# Fitting an antibody to a helical DUF5082 protein

A tryptophan sits on a helix of our target, a DUF5082 domain-containing protein, offering a broad aromatic face to an approaching binder. The surrounding site combines hydrophobic side chains, a patch of glutamates and a short loop.

Target sequence: MLSKYYPEIMKIQLREFKRLSKAHEKAIERLMKMNEPDNMQSHTTQRYWQTHNKIEQCEKEMRTIIEELNELEKRFHWLDNLHQERFHFLTKDEELFKKITGLMDIYK

The binder is an antibody Fv, made of heavy-chain and light-chain variable domains.

Starting sequences: VH: QVQLQQPGAELVKPGASVKLSCKASGYFFTYYSMHWVKQRPGRGLEWIGRIEARDGDTAYNEKFKSKATLQVDKPSSTAYMQLSSLTSEDSAVYYCARSFFGPNSPIDYWGQGTTLTVSS VL: QAVVTQESALTTSPGETVTLTCRSSTGAITENSALNWVQEKPDHLFTGLIGGVSYRFPGVPARFSGSLIGDKAALTITGGQTEDEAIYFCALVHNGRAVFGGGTKLTVL

The predicted pose of the binder on its target:
Amino acid sequence: MLSKYYPEIMKIQLREFKRLSKAHEKAIERLMKMNEPDNMQSHTTQRYWQTHNKIEQCEKEMRTIIEELNELEKRFHWLDNLHQERFHFLTKDEELFKKITGLMDIYK
Amino acid sequence: QVQLQQPGAELVKPGASVKLSCKASGYFFTYYSMHWVKQRPGRGLEWIGRIEARDGDTAYNEKFKSKATLQVDKPSSTAYMQLSSLTSEDSAVYYCARSFFGPNSPIDYWGQGTTLTVSS
Amino acid sequence: QAVVTQESALTTSPGETVTLTCRSSTGAITENSALNWVQEKPDHLFTGLIGGVSYRFPGVPARFSGSLIGDKAALTITGGQTEDEAIYFCALVHNGRAVFGGGTKLTVL
Repeated sequence: MLSKYYPEIMKIQLREFKRLSKAHEKAIERLMKMNEPDNMQSHTTQRYWQTHNKIEQCEKEMRTIIEELNELEKRFHWLDNLHQERFHFLTKDEELFKKITGLMDIYK
Repeated sequence: QVQLQQPGAELVKPGASVKLSCKASGYFFTYYSMHWVKQRPGRGLEWIGRIEARDGDTAYNEKFKSKATLQVDKPSSTAYMQLSSLTSEDSAVYYCARSFFGPNSPIDYWGQGTTLTVSS
Repeated sequence: QAVVTQESALTTSPGETVTLTCRSSTGAITENSALNWVQEKPDHLFTGLIGGVSYRFPGVPARFSGSLIGDKAALTITGGQTEDEAIYFCALVHNGRAVFGGGTKLTVL
């Protein structure tokens, strides 16, 4: 059952991870600009802490996806190597693939 | 949930060195800095220094510059503080505490501290 | 060399309102200061309460609020409870350095 839908499950997770990764990068960049010496609008404002909270929420959701991807890899590890090759093919983005596989190793 | 895990206690002899650890979890380690803080009874909290997890850039309180060395290990999401030439004055509780990267980011999460005892 | 000054001790009773203050020797504390309030409970349990002047961290009870009183930061506990007995630190980050107040020991009788 699950192996039949593995490519579609991966596509959904990859799309959501890419969305979260972009939102995370934008929030990180926004917070970095608030911390620049000549832009002290800054650490005490609701804007700073709301951006800080956005970063934390993105990281939590991205970690959940990474843990789900690790569980899928574990379940299909001995079935065949095709799942790893299909995962690499479905990302179609070498940088995204490296980011996701790196995080999968960290959160095993 | 952000966690900073520290060993509860360390016992060391005068003159030795010790390397205190702070294992981070629940967040993406490389976007944050780690601060180290010393607490002695009746002496409040003393800031030792900070290290950026991304590139290992450090800042130190001058009082601790010859005493403490800060390091990070990105693969394990672990920050370290080495204290050298230990004396009884180094007996204290040592905390790691997180902030977002950059020199003006406030502290947001704390470890539970390691009690260091320097004794013959 | 910045000095952050807090009351050394305060006493309150359950249900009462108490205000703790934090002052910096380097100038007035403002909405732009990299300030936070931290609670220390027994066995070295540190919990962040307020980020900046007034941002209450998620999960922190609504009875805790932050504000400015003149050139000082203030932490107000409205309707204090016995579990609020703790030491409260004010922390200020400036130019990559953190400076801590001496802490206020709050006793709830």

Every structure and binding outcome here comes from a prediction model, with nothing measured in the lab. In each round, a script mutates the best design so far, called the parent. Numbering runs sequentially along each chain, without an antibody numbering scheme. Antibody residues carry a heavy-chain or light-chain label, and all others belong to the target.

## Round 1: A tyrosine and a glycine

We begin with heavy-chain Tyr31→Ser / light-chain Gly52→Pro. The tyrosine, in CDR-H1, rests against target His24 and Ile28. The glycine, in CDR-L2, grazes Thr44 and Trp49.

If these mutations go ahead, the parent is predicted to remain by far the better binder. The variant has no reliable placement on the target. Serine gives up an aromatic ring and proline restricts a flexible backbone, so either could be responsible.

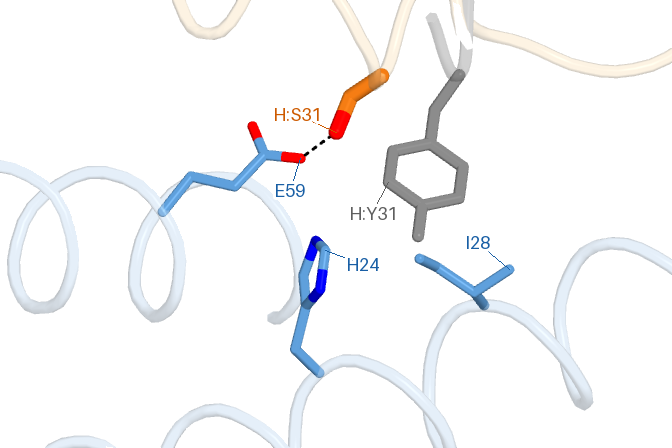
Heavy-chain Tyr31→Ser near target His24, Ile28 and Glu59, with the old side chain gray, the new one orange and target residues blue. In every panel, a dashed line is a polar contact in that particular model; the text counts only contacts that most of the models share.

## Round 2: Beside the target's loop

Next comes heavy-chain Asn104→His / light-chain Gly52→Leu. The asparagine, in CDR-H3, touches target Met40 and makes a backbone hydrogen bond with His43. The glycine only skims Thr44 and Trp49.

When the pair is applied, modelled binding weakens, so the parent stays. Histidine lies against Asn35 and Met40, while leucine meets Tyr48 and forms a backbone hydrogen bond with Thr45. These additions may not compensate for the lost His43 bond.

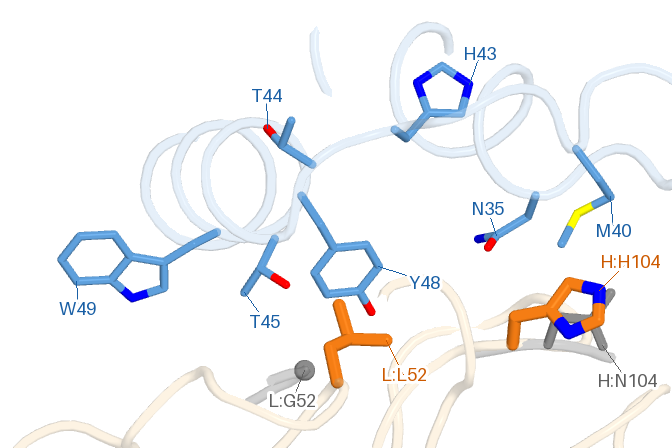
Heavy-chain Asn104→His / light-chain Gly52→Leu, with target Asn35, Met40, His43, Thr45 and Tyr48.

## Round 3: Across two light-chain loops

The mutations are light-chain Asn32→Asp / Gly52→Asn / Phe57→Pro. The original asparagine makes a backbone hydrogen bond with target Thr44, the glycine brushes Thr44 and Trp49, and the phenylalanine leans on Trp49.

The trio leaves the antibody a much weaker predicted binder, and it is dropped. The model cannot settle on a complex. Removing an aromatic partner of Trp49 is a plausible cost, though the other mutations may contribute.

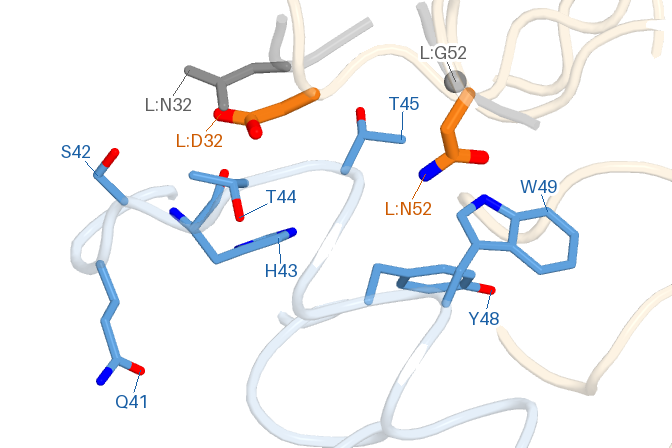
Light-chain Asn32→Asp / Gly52→Asn beside target His43, Thr44 and Trp49.

## Round 4: At the rim

Here we try light-chain Thr30→Ile / Ser54→Arg. The threonine has no consistent target contact, and the serine just reaches Gln46.

With these mutations, the parent is predicted to be roughly matched, and it keeps its place. Isoleucine stays clear of the target and arginine only grazes Thr45. Both positions seem too peripheral to matter much, and contacts gained elsewhere bring no clear benefit.

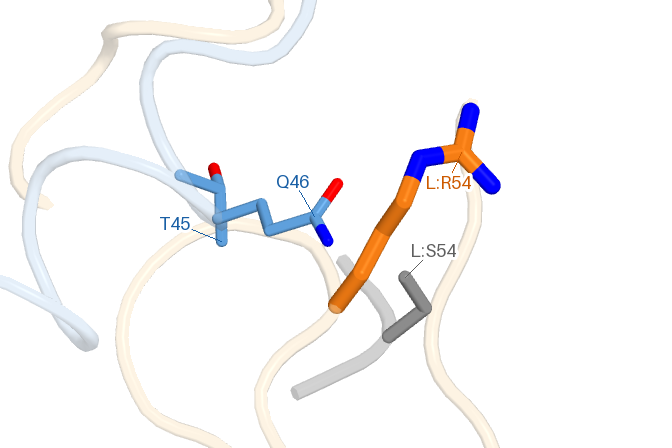
Light-chain Ser54→Arg near target Thr45 and Gln46.

## Round 5: Small chemical steps

This round combines heavy-chain Phe28→Tyr / heavy-chain Ser105→Asn / light-chain Glu31→Asp. The phenylalanine nestles among target Glu59, Met62, Leu103 and Tyr107, with a backbone hydrogen bond to Glu59. The serine hydrogen-bonds to Asn35, and the glutamate has a backbone bond with Thr44.

Once these are applied, binding is expected to weaken, and the parent is retained. No dependable pose emerges. Tyrosine's hydroxyl may be unwelcome in a largely hydrophobic pocket, but that is a guess.

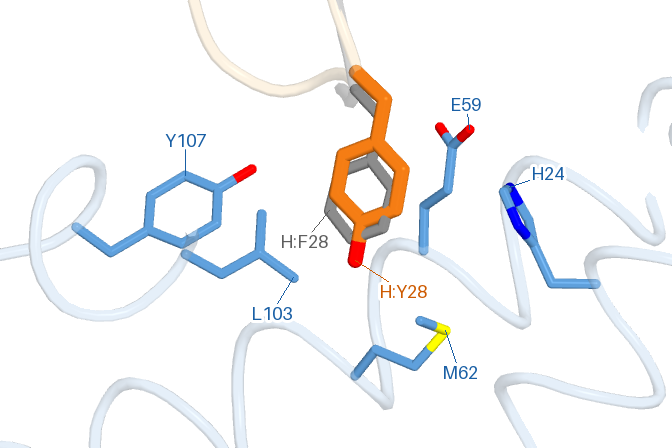
Heavy-chain Phe28→Tyr among target Glu59, Met62, Leu103 and Tyr107.

## Round 6: Two tyrosines

Now we try heavy-chain Tyr32→Arg / light-chain Tyr55→Met. The first tyrosine lies against target Glu59 and the second against Trp49.

The pair makes the antibody a stronger predicted binder, and this variant becomes the parent. Arginine forms salt bridges with Glu56 and Glu59, while methionine keeps the Trp49 contact. A positive charge probably suits this acidic patch better than a neutral ring, and flexible methionine may mold to the tryptophan. Their contributions cannot be separated.

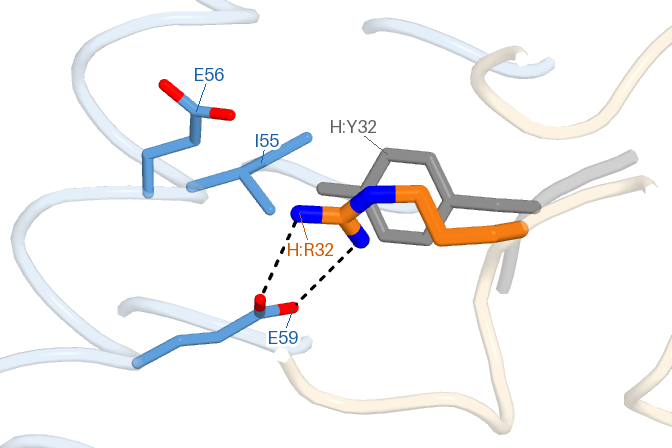
Heavy-chain Tyr32→Arg beside target Ile55, Glu56 and Glu59.

## Round 7: Around the target's Met40

The mutations are heavy-chain Asn104→Met / light-chain Gly52→Asn. The existing asparagine touches target Met40 and has its backbone bond with His43. The glycine now skims His43 and Thr44.

If both go ahead, the parent is predicted to be outperformed, so both carry forward. The antibody shifts position. The new methionine spreads over Asn35, Glu36, Pro37 and Met40, bonding backbone to backbone with Asn35, and the new asparagine also meets Met40. Heavy-chain Pro103 settles against Glu36 and Pro37, and heavy-chain Tyr31 gains a hydrogen bond to Lys99.

A pliable, nonpolar side chain plausibly fits the loop's proline and methionine well. Light-chain Asn52 also appeared in round 3, a reminder that a losing combination says little about each member.

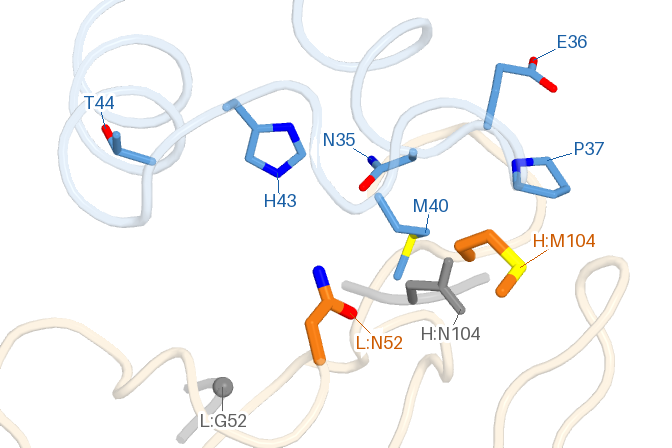
Heavy-chain Asn104→Met / light-chain Gly52→Asn, with target Asn35, Glu36, Pro37 and Met40.

## Round 8: Polar rings

Next is heavy-chain Phe28→Tyr / light-chain Met55→His. The phenylalanine occupies its pocket by target Met62, Leu103 and Tyr107, while the methionine spans Thr45, Tyr48 and Trp49.

When these are introduced, the computed interaction weakens, and the parent stands. In a shifted pose, tyrosine touches His24, Glu59 and Leu103 but loses Met62, Tyr107 and the backbone bond. Histidine retains only Trp49. Both replacements appear to cover their hydrophobic surfaces less well.

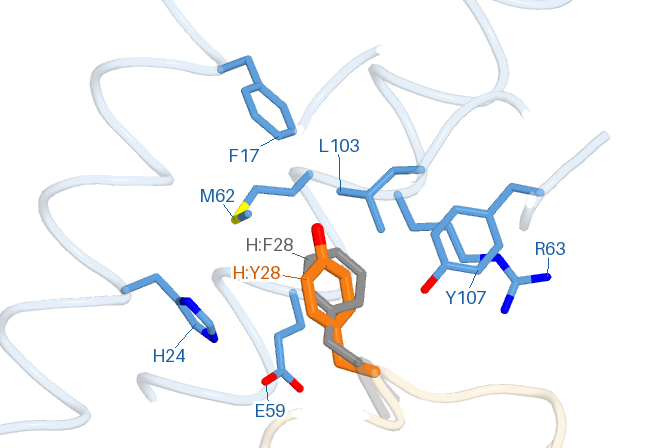
Heavy-chain Phe28→Tyr with target His24, Glu59, Met62, Leu103 and Tyr107.

## Round 9: A serine, an asparagine and an arginine

We try heavy-chain Ser105→Asn / light-chain Asn32→Arg / light-chain Arg56→Tyr. The serine rests on target Asn35, the asparagine brushes Met40 and Gln41, and the arginine makes a backbone hydrogen bond with Trp49.

This set leaves predicted binding far weaker and is discarded. Locally it looks fine: asparagine bonds to Asn35, arginine lies along Met40 and Gln41, and tyrosine keeps the Trp49 bond. However, heavy-chain Phe101 loses its backbone bond with Asn35, and heavy-chain Pro103 leaves Glu36 and Pro37. The larger side chains may be nudging CDR-H3 out of place.

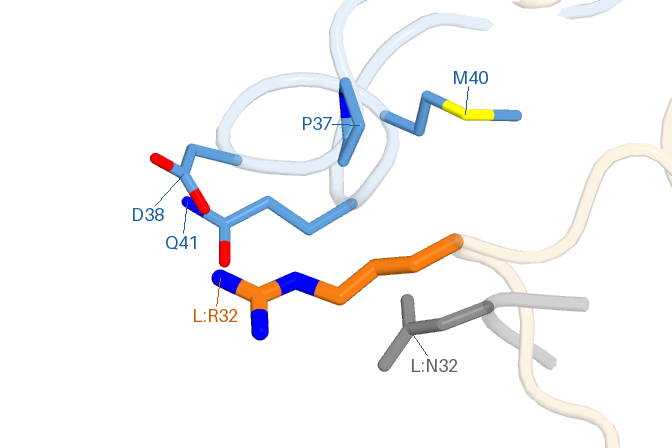
Light-chain Asn32→Arg near target Pro37, Met40 and Gln41.

## Round 10: Moving phenylalanines

The mutations are heavy-chain Phe28→Lys / heavy-chain Phe100→Lys / light-chain Asn52→Phe. The first phenylalanine fills the pocket by target Met62 and Leu103, the second touches Leu31, and the asparagine meets Met40.

If they go ahead, the parent is expected to bind far better, so it remains. The model finds no trustworthy arrangement for the variant. Putting charged lysine into the hydrophobic pocket is a likely penalty, although nothing here isolates it.

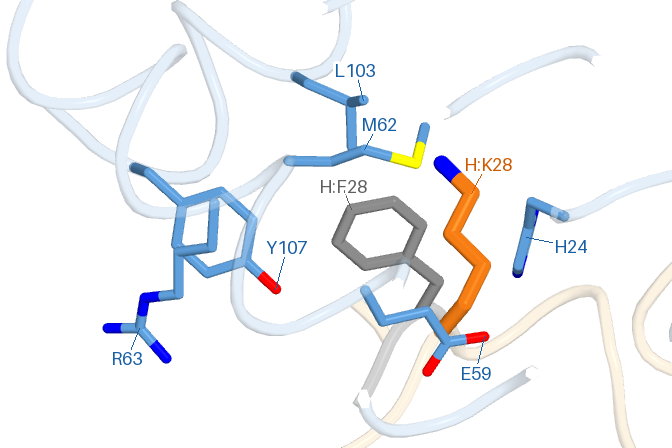
Heavy-chain Phe28→Lys, overlaid on the parent's pose, with target Glu59, Met62, Leu103 and Tyr107.

## Round 11: Two prolines

This round makes heavy-chain Pro106→Ser / light-chain Pro58→Ala. The first proline lightly touches target Asn35 and Tyr48, and the second sits against Trp49.

With both applied, predicted binding falls sharply, and neither is kept. The pose moves, serine only grazes Trp49, and alanine has no lasting contact. Heavy-chain Phe28 and Tyr31 also lose their hydrogen bonds. Proline constrains the backbone, so these residues may support loop shape as well as touching the target.

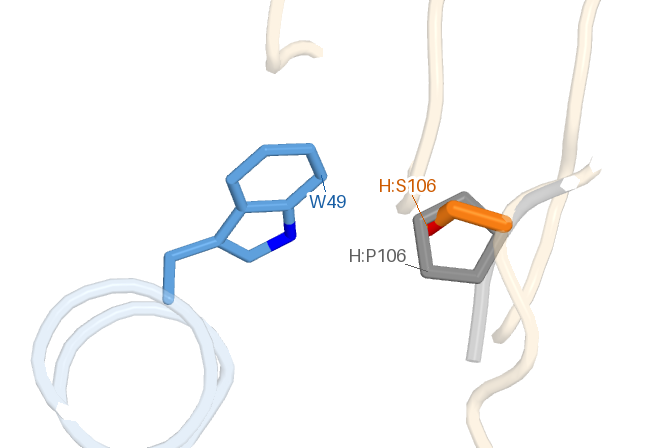
Heavy-chain Pro106→Ser near target Trp49, with the parent overlaid on the new pose.

## Round 12: The aromatics of CDR-H1

Now comes heavy-chain Phe28→Leu / heavy-chain Tyr31→Gln / light-chain Arg56→Thr. The phenylalanine contacts target Glu59, Met62, Leu103 and Tyr107. The tyrosine covers His24 and Ile28 and bonds to Lys99, while the arginine has its backbone bond with Trp49.

These mutations yield a much weaker modelled binder, and the parent holds. Leucine keeps only Glu59, glutamine keeps only His24, and threonine preserves the Trp49 bond. The lost ring contacts are the likeliest cause, suggesting that the pocket needs size and shape as well as hydrophobicity.

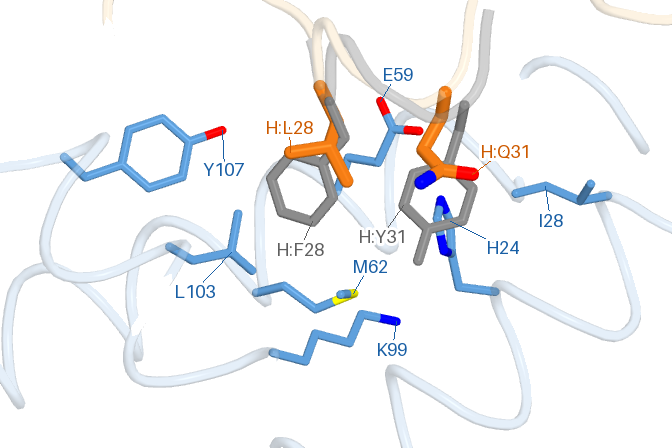
Heavy-chain Phe28→Leu / Tyr31→Gln with target His24, Ile28, Glu59, Met62, Lys99, Leu103 and Tyr107.

## Round 13: Along CDR-H3

The mutations are heavy-chain Phe100→Pro / heavy-chain Gly102→Ser / light-chain Ser33→Tyr. The phenylalanine rests on target Leu31, the glycine skims Asn35, and the serine skims Met40.

If this set goes ahead, the parent is predicted to stay well in front, so it is kept. The new serine hydrogen-bonds to Asn35, but proline and tyrosine make no stable contact. Heavy-chain Phe28 and Phe101 lose their backbone bonds. Adding proline and removing glycine both restrict the backbone, which may distort CDR-H3.

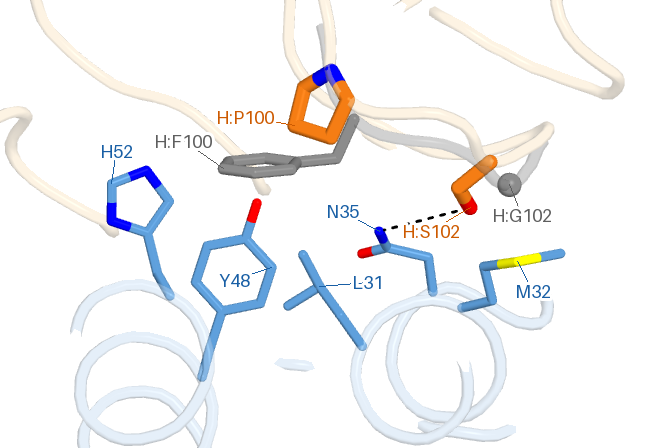
Heavy-chain Phe100→Pro / Gly102→Ser near target Leu31, Met32 and Asn35.

## Round 14: Moving methionines

We try heavy-chain Phe101→Met / heavy-chain Met104→Asn / light-chain Met55→Tyr, the last two restoring starting residues. The phenylalanine touches target Ile28 and Met32 and has a backbone bond with Asn35. The heavy-chain methionine covers Asn35 through Pro37 and Met40, and the light-chain one spans Thr45, Tyr48 and Trp49.

When all are applied, binding is predicted to weaken greatly, and the parent stays. The new methionine touches only Met32, and asparagine scarcely reaches Asn35. Tyrosine keeps Trp49 and bonds to Asn53. Heavy-chain Pro103 also lets go, so a loosened hold on the target's loop probably explains much of the decline.

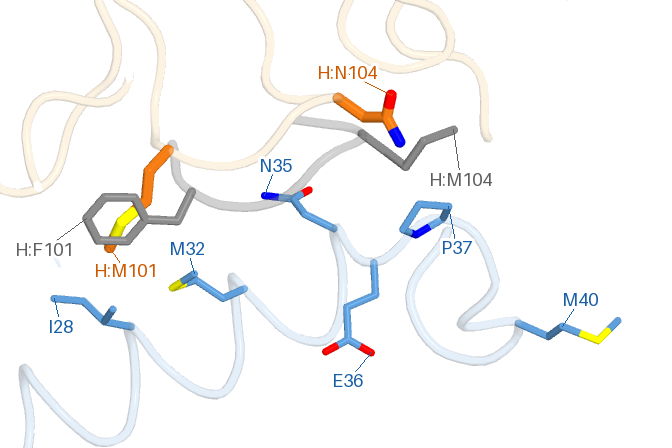
Heavy-chain Phe101→Met / Met104→Asn with target Met32, Asn35, Glu36, Pro37 and Met40.

## Round 15: Neighboring phenylalanines and CDR-H2

Next is heavy-chain Arg54→Gly / Phe100→Asn / Phe101→Arg. The original arginine, in CDR-H2, has no regular target contact. The first phenylalanine touches Leu31, while the second touches Ile28 and Met32 and has a backbone bond with Asn35.

The trio leaves the antibody a stronger predicted binder, giving us a new parent. Glycine stays away from the target, asparagine keeps Leu31, and the new arginine keeps Met32 and the Asn35 bond. Heavy-chain Arg32 regains a salt bridge with Glu56, which may help, but the contacts do not fully explain the gain. Neither CDR-H3 position seems to need a ring.

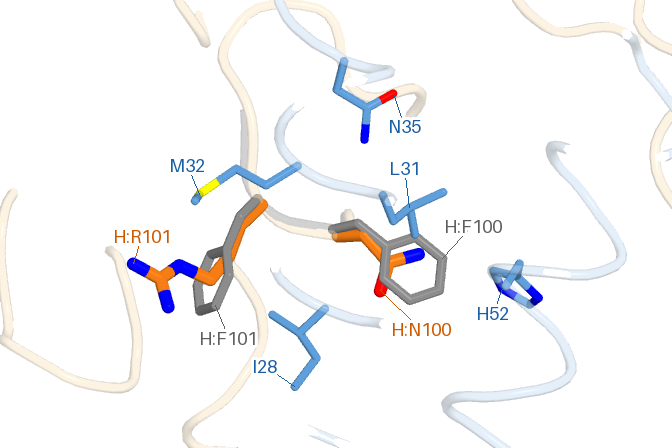
Heavy-chain Phe100→Asn / Phe101→Arg beside target Ile28, Leu31, Met32 and Asn35.

## Round 16: The pocket and the loop

The mutations are heavy-chain Phe28→Val / Met104→His. The phenylalanine sits among target Glu59, Met62, Leu103 and Tyr107, and the methionine covers Asn35, Glu36, Pro37 and Met40.

If the pair goes ahead, the parent is predicted to bind much more strongly, so it remains. Valine touches only Glu59. Histidine loses Met40 and the backbone bond with Asn35, and heavy-chain Arg101 loses its Asn35 bond too. Valine looks too small for the pocket, and histidine seems a poorer fit to the loop.

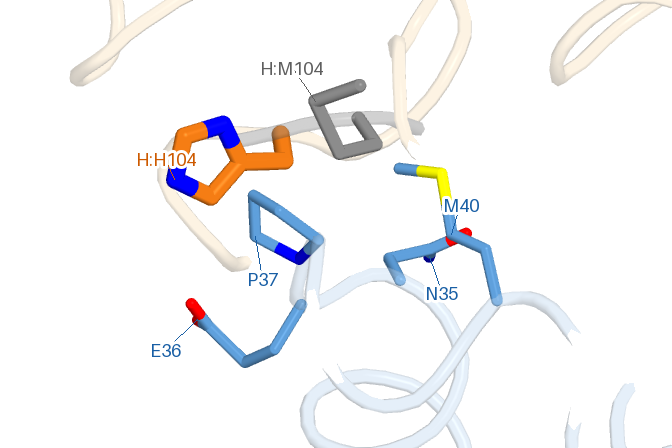
Heavy-chain Met104→His with target Asn35, Glu36, Pro37 and Met40.

## Round 17: Adding charges

Here we try heavy-chain Tyr27→Arg / light-chain Ser33→Asp. The tyrosine brushes target Glu56, Glu59 and Tyr107, and the serine brushes Met40.

Once these are applied, computed binding drops steeply, and both are set aside. Arginine gains a salt bridge with Glu56 and a backbone bond with Tyr107, while aspartate still hardly touches Met40. Neighboring heavy-chain Phe28 loses its bond with Glu59. The tyrosine may help hold CDR-H1 in shape, but the contacts alone do not explain so large a loss.

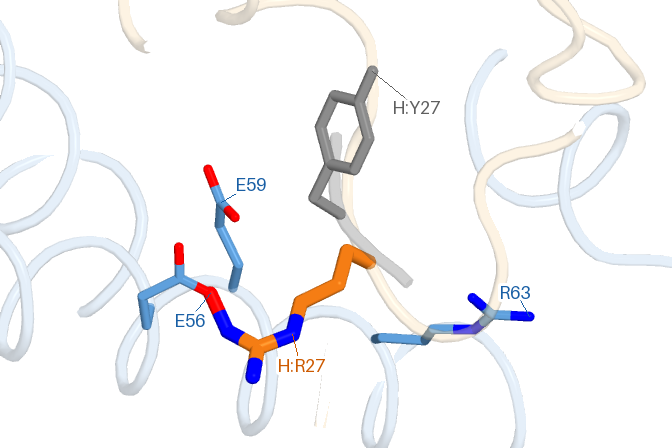
Heavy-chain Tyr27→Arg near target Glu56, Glu59 and Arg63.

## Round 18: Two arginines and a serine

The mutations are heavy-chain Arg32→Lys / Arg101→Val / Ser105→Thr. The first arginine pairs with target Glu56 and Glu59. The second lies on Met32 and has a backbone bond with Asn35, which the serine also touches.

This set leaves a far weaker predicted binder, and the parent is retained. No convincing pose is found. Lysine may span the glutamates less well than arginine's broad charged group, and branched valine and threonine may strain CDR-H3.

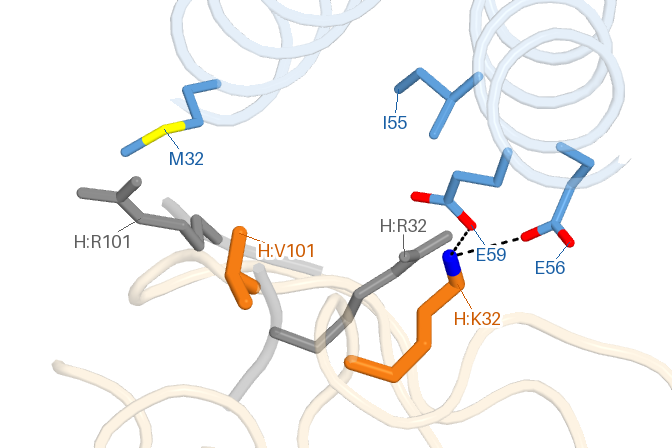
Heavy-chain Arg32→Lys / Arg101→Val with target Met32, Glu56 and Glu59.

## What this target wants

The best design comes from round 15. It carries heavy-chain Tyr32→Arg / Arg54→Gly / Phe100→Asn / Phe101→Arg / Asn104→Met and light-chain Gly52→Asn / Tyr55→Met. It is predicted to bind far better than the starting antibody, with a confidently modelled interface.

Final sequences: VH: QVQLQQPGAELVKPGASVKLSCKASGYFFTYRSMHWVKQRPGRGLEWIGRIEAGDGDTAYNEKFKSKATLQVDKPSSTAYMQLSSLTSEDSAVYYCARSNRGPMSPIDYWGQGTTLTVSS VL: QAVVTQESALTTSPGETVTLTCRSSTGAITENSALNWVQEKPDHLFTGLIGNVSMRFPGVPARFSGSLIGDKAALTITGGQTEDEAIYFCALVHNGRAVFGGGTKLTVL

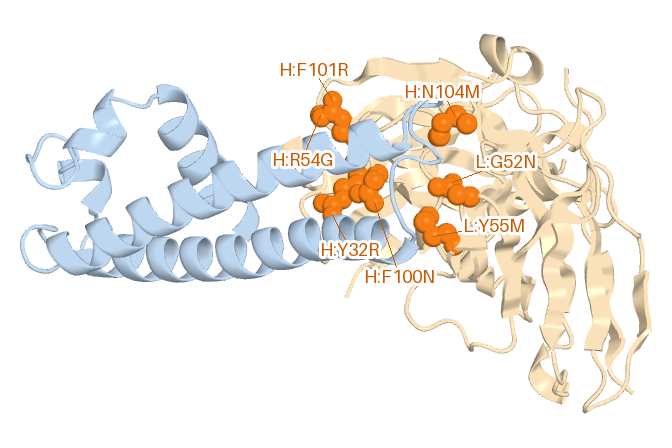
The final complex, with the target pale blue, the antibody pale orange and side chains that differ from the start as orange spheres.

Since mutations always came in groups, individual preferences are inferences. In CDR-H1, the predictions favor aromatic rings: heavy-chain Phe28 against target Met62, Leu103 and Tyr107, and heavy-chain Tyr31 across His24 and Ile28. The target's acidic patch suits arginine, with heavy-chain Arg32 pairing with Glu56 and Glu59, and heavy-chain Arg98 with Glu56.

At the target's loop, they favor flexible, nonpolar heavy-chain Met104, flanked by heavy-chain Pro103 and small heavy-chain Ser105, with light-chain Asn52 against Met40. Heavy-chain Asn100 and Arg101 can cover Leu31 and Met32 without rings. Around Trp49, they favor hydrophobic light-chain Met55, Phe57 and Pro58.

The predictions argue against replacing heavy-chain Phe28, putting histidine at heavy-chain position 104, or adding or removing the loop prolines as tried here. They also disfavor gaining a new contact at the expense of the backbone hydrogen bonds with target Asn35 and Glu59.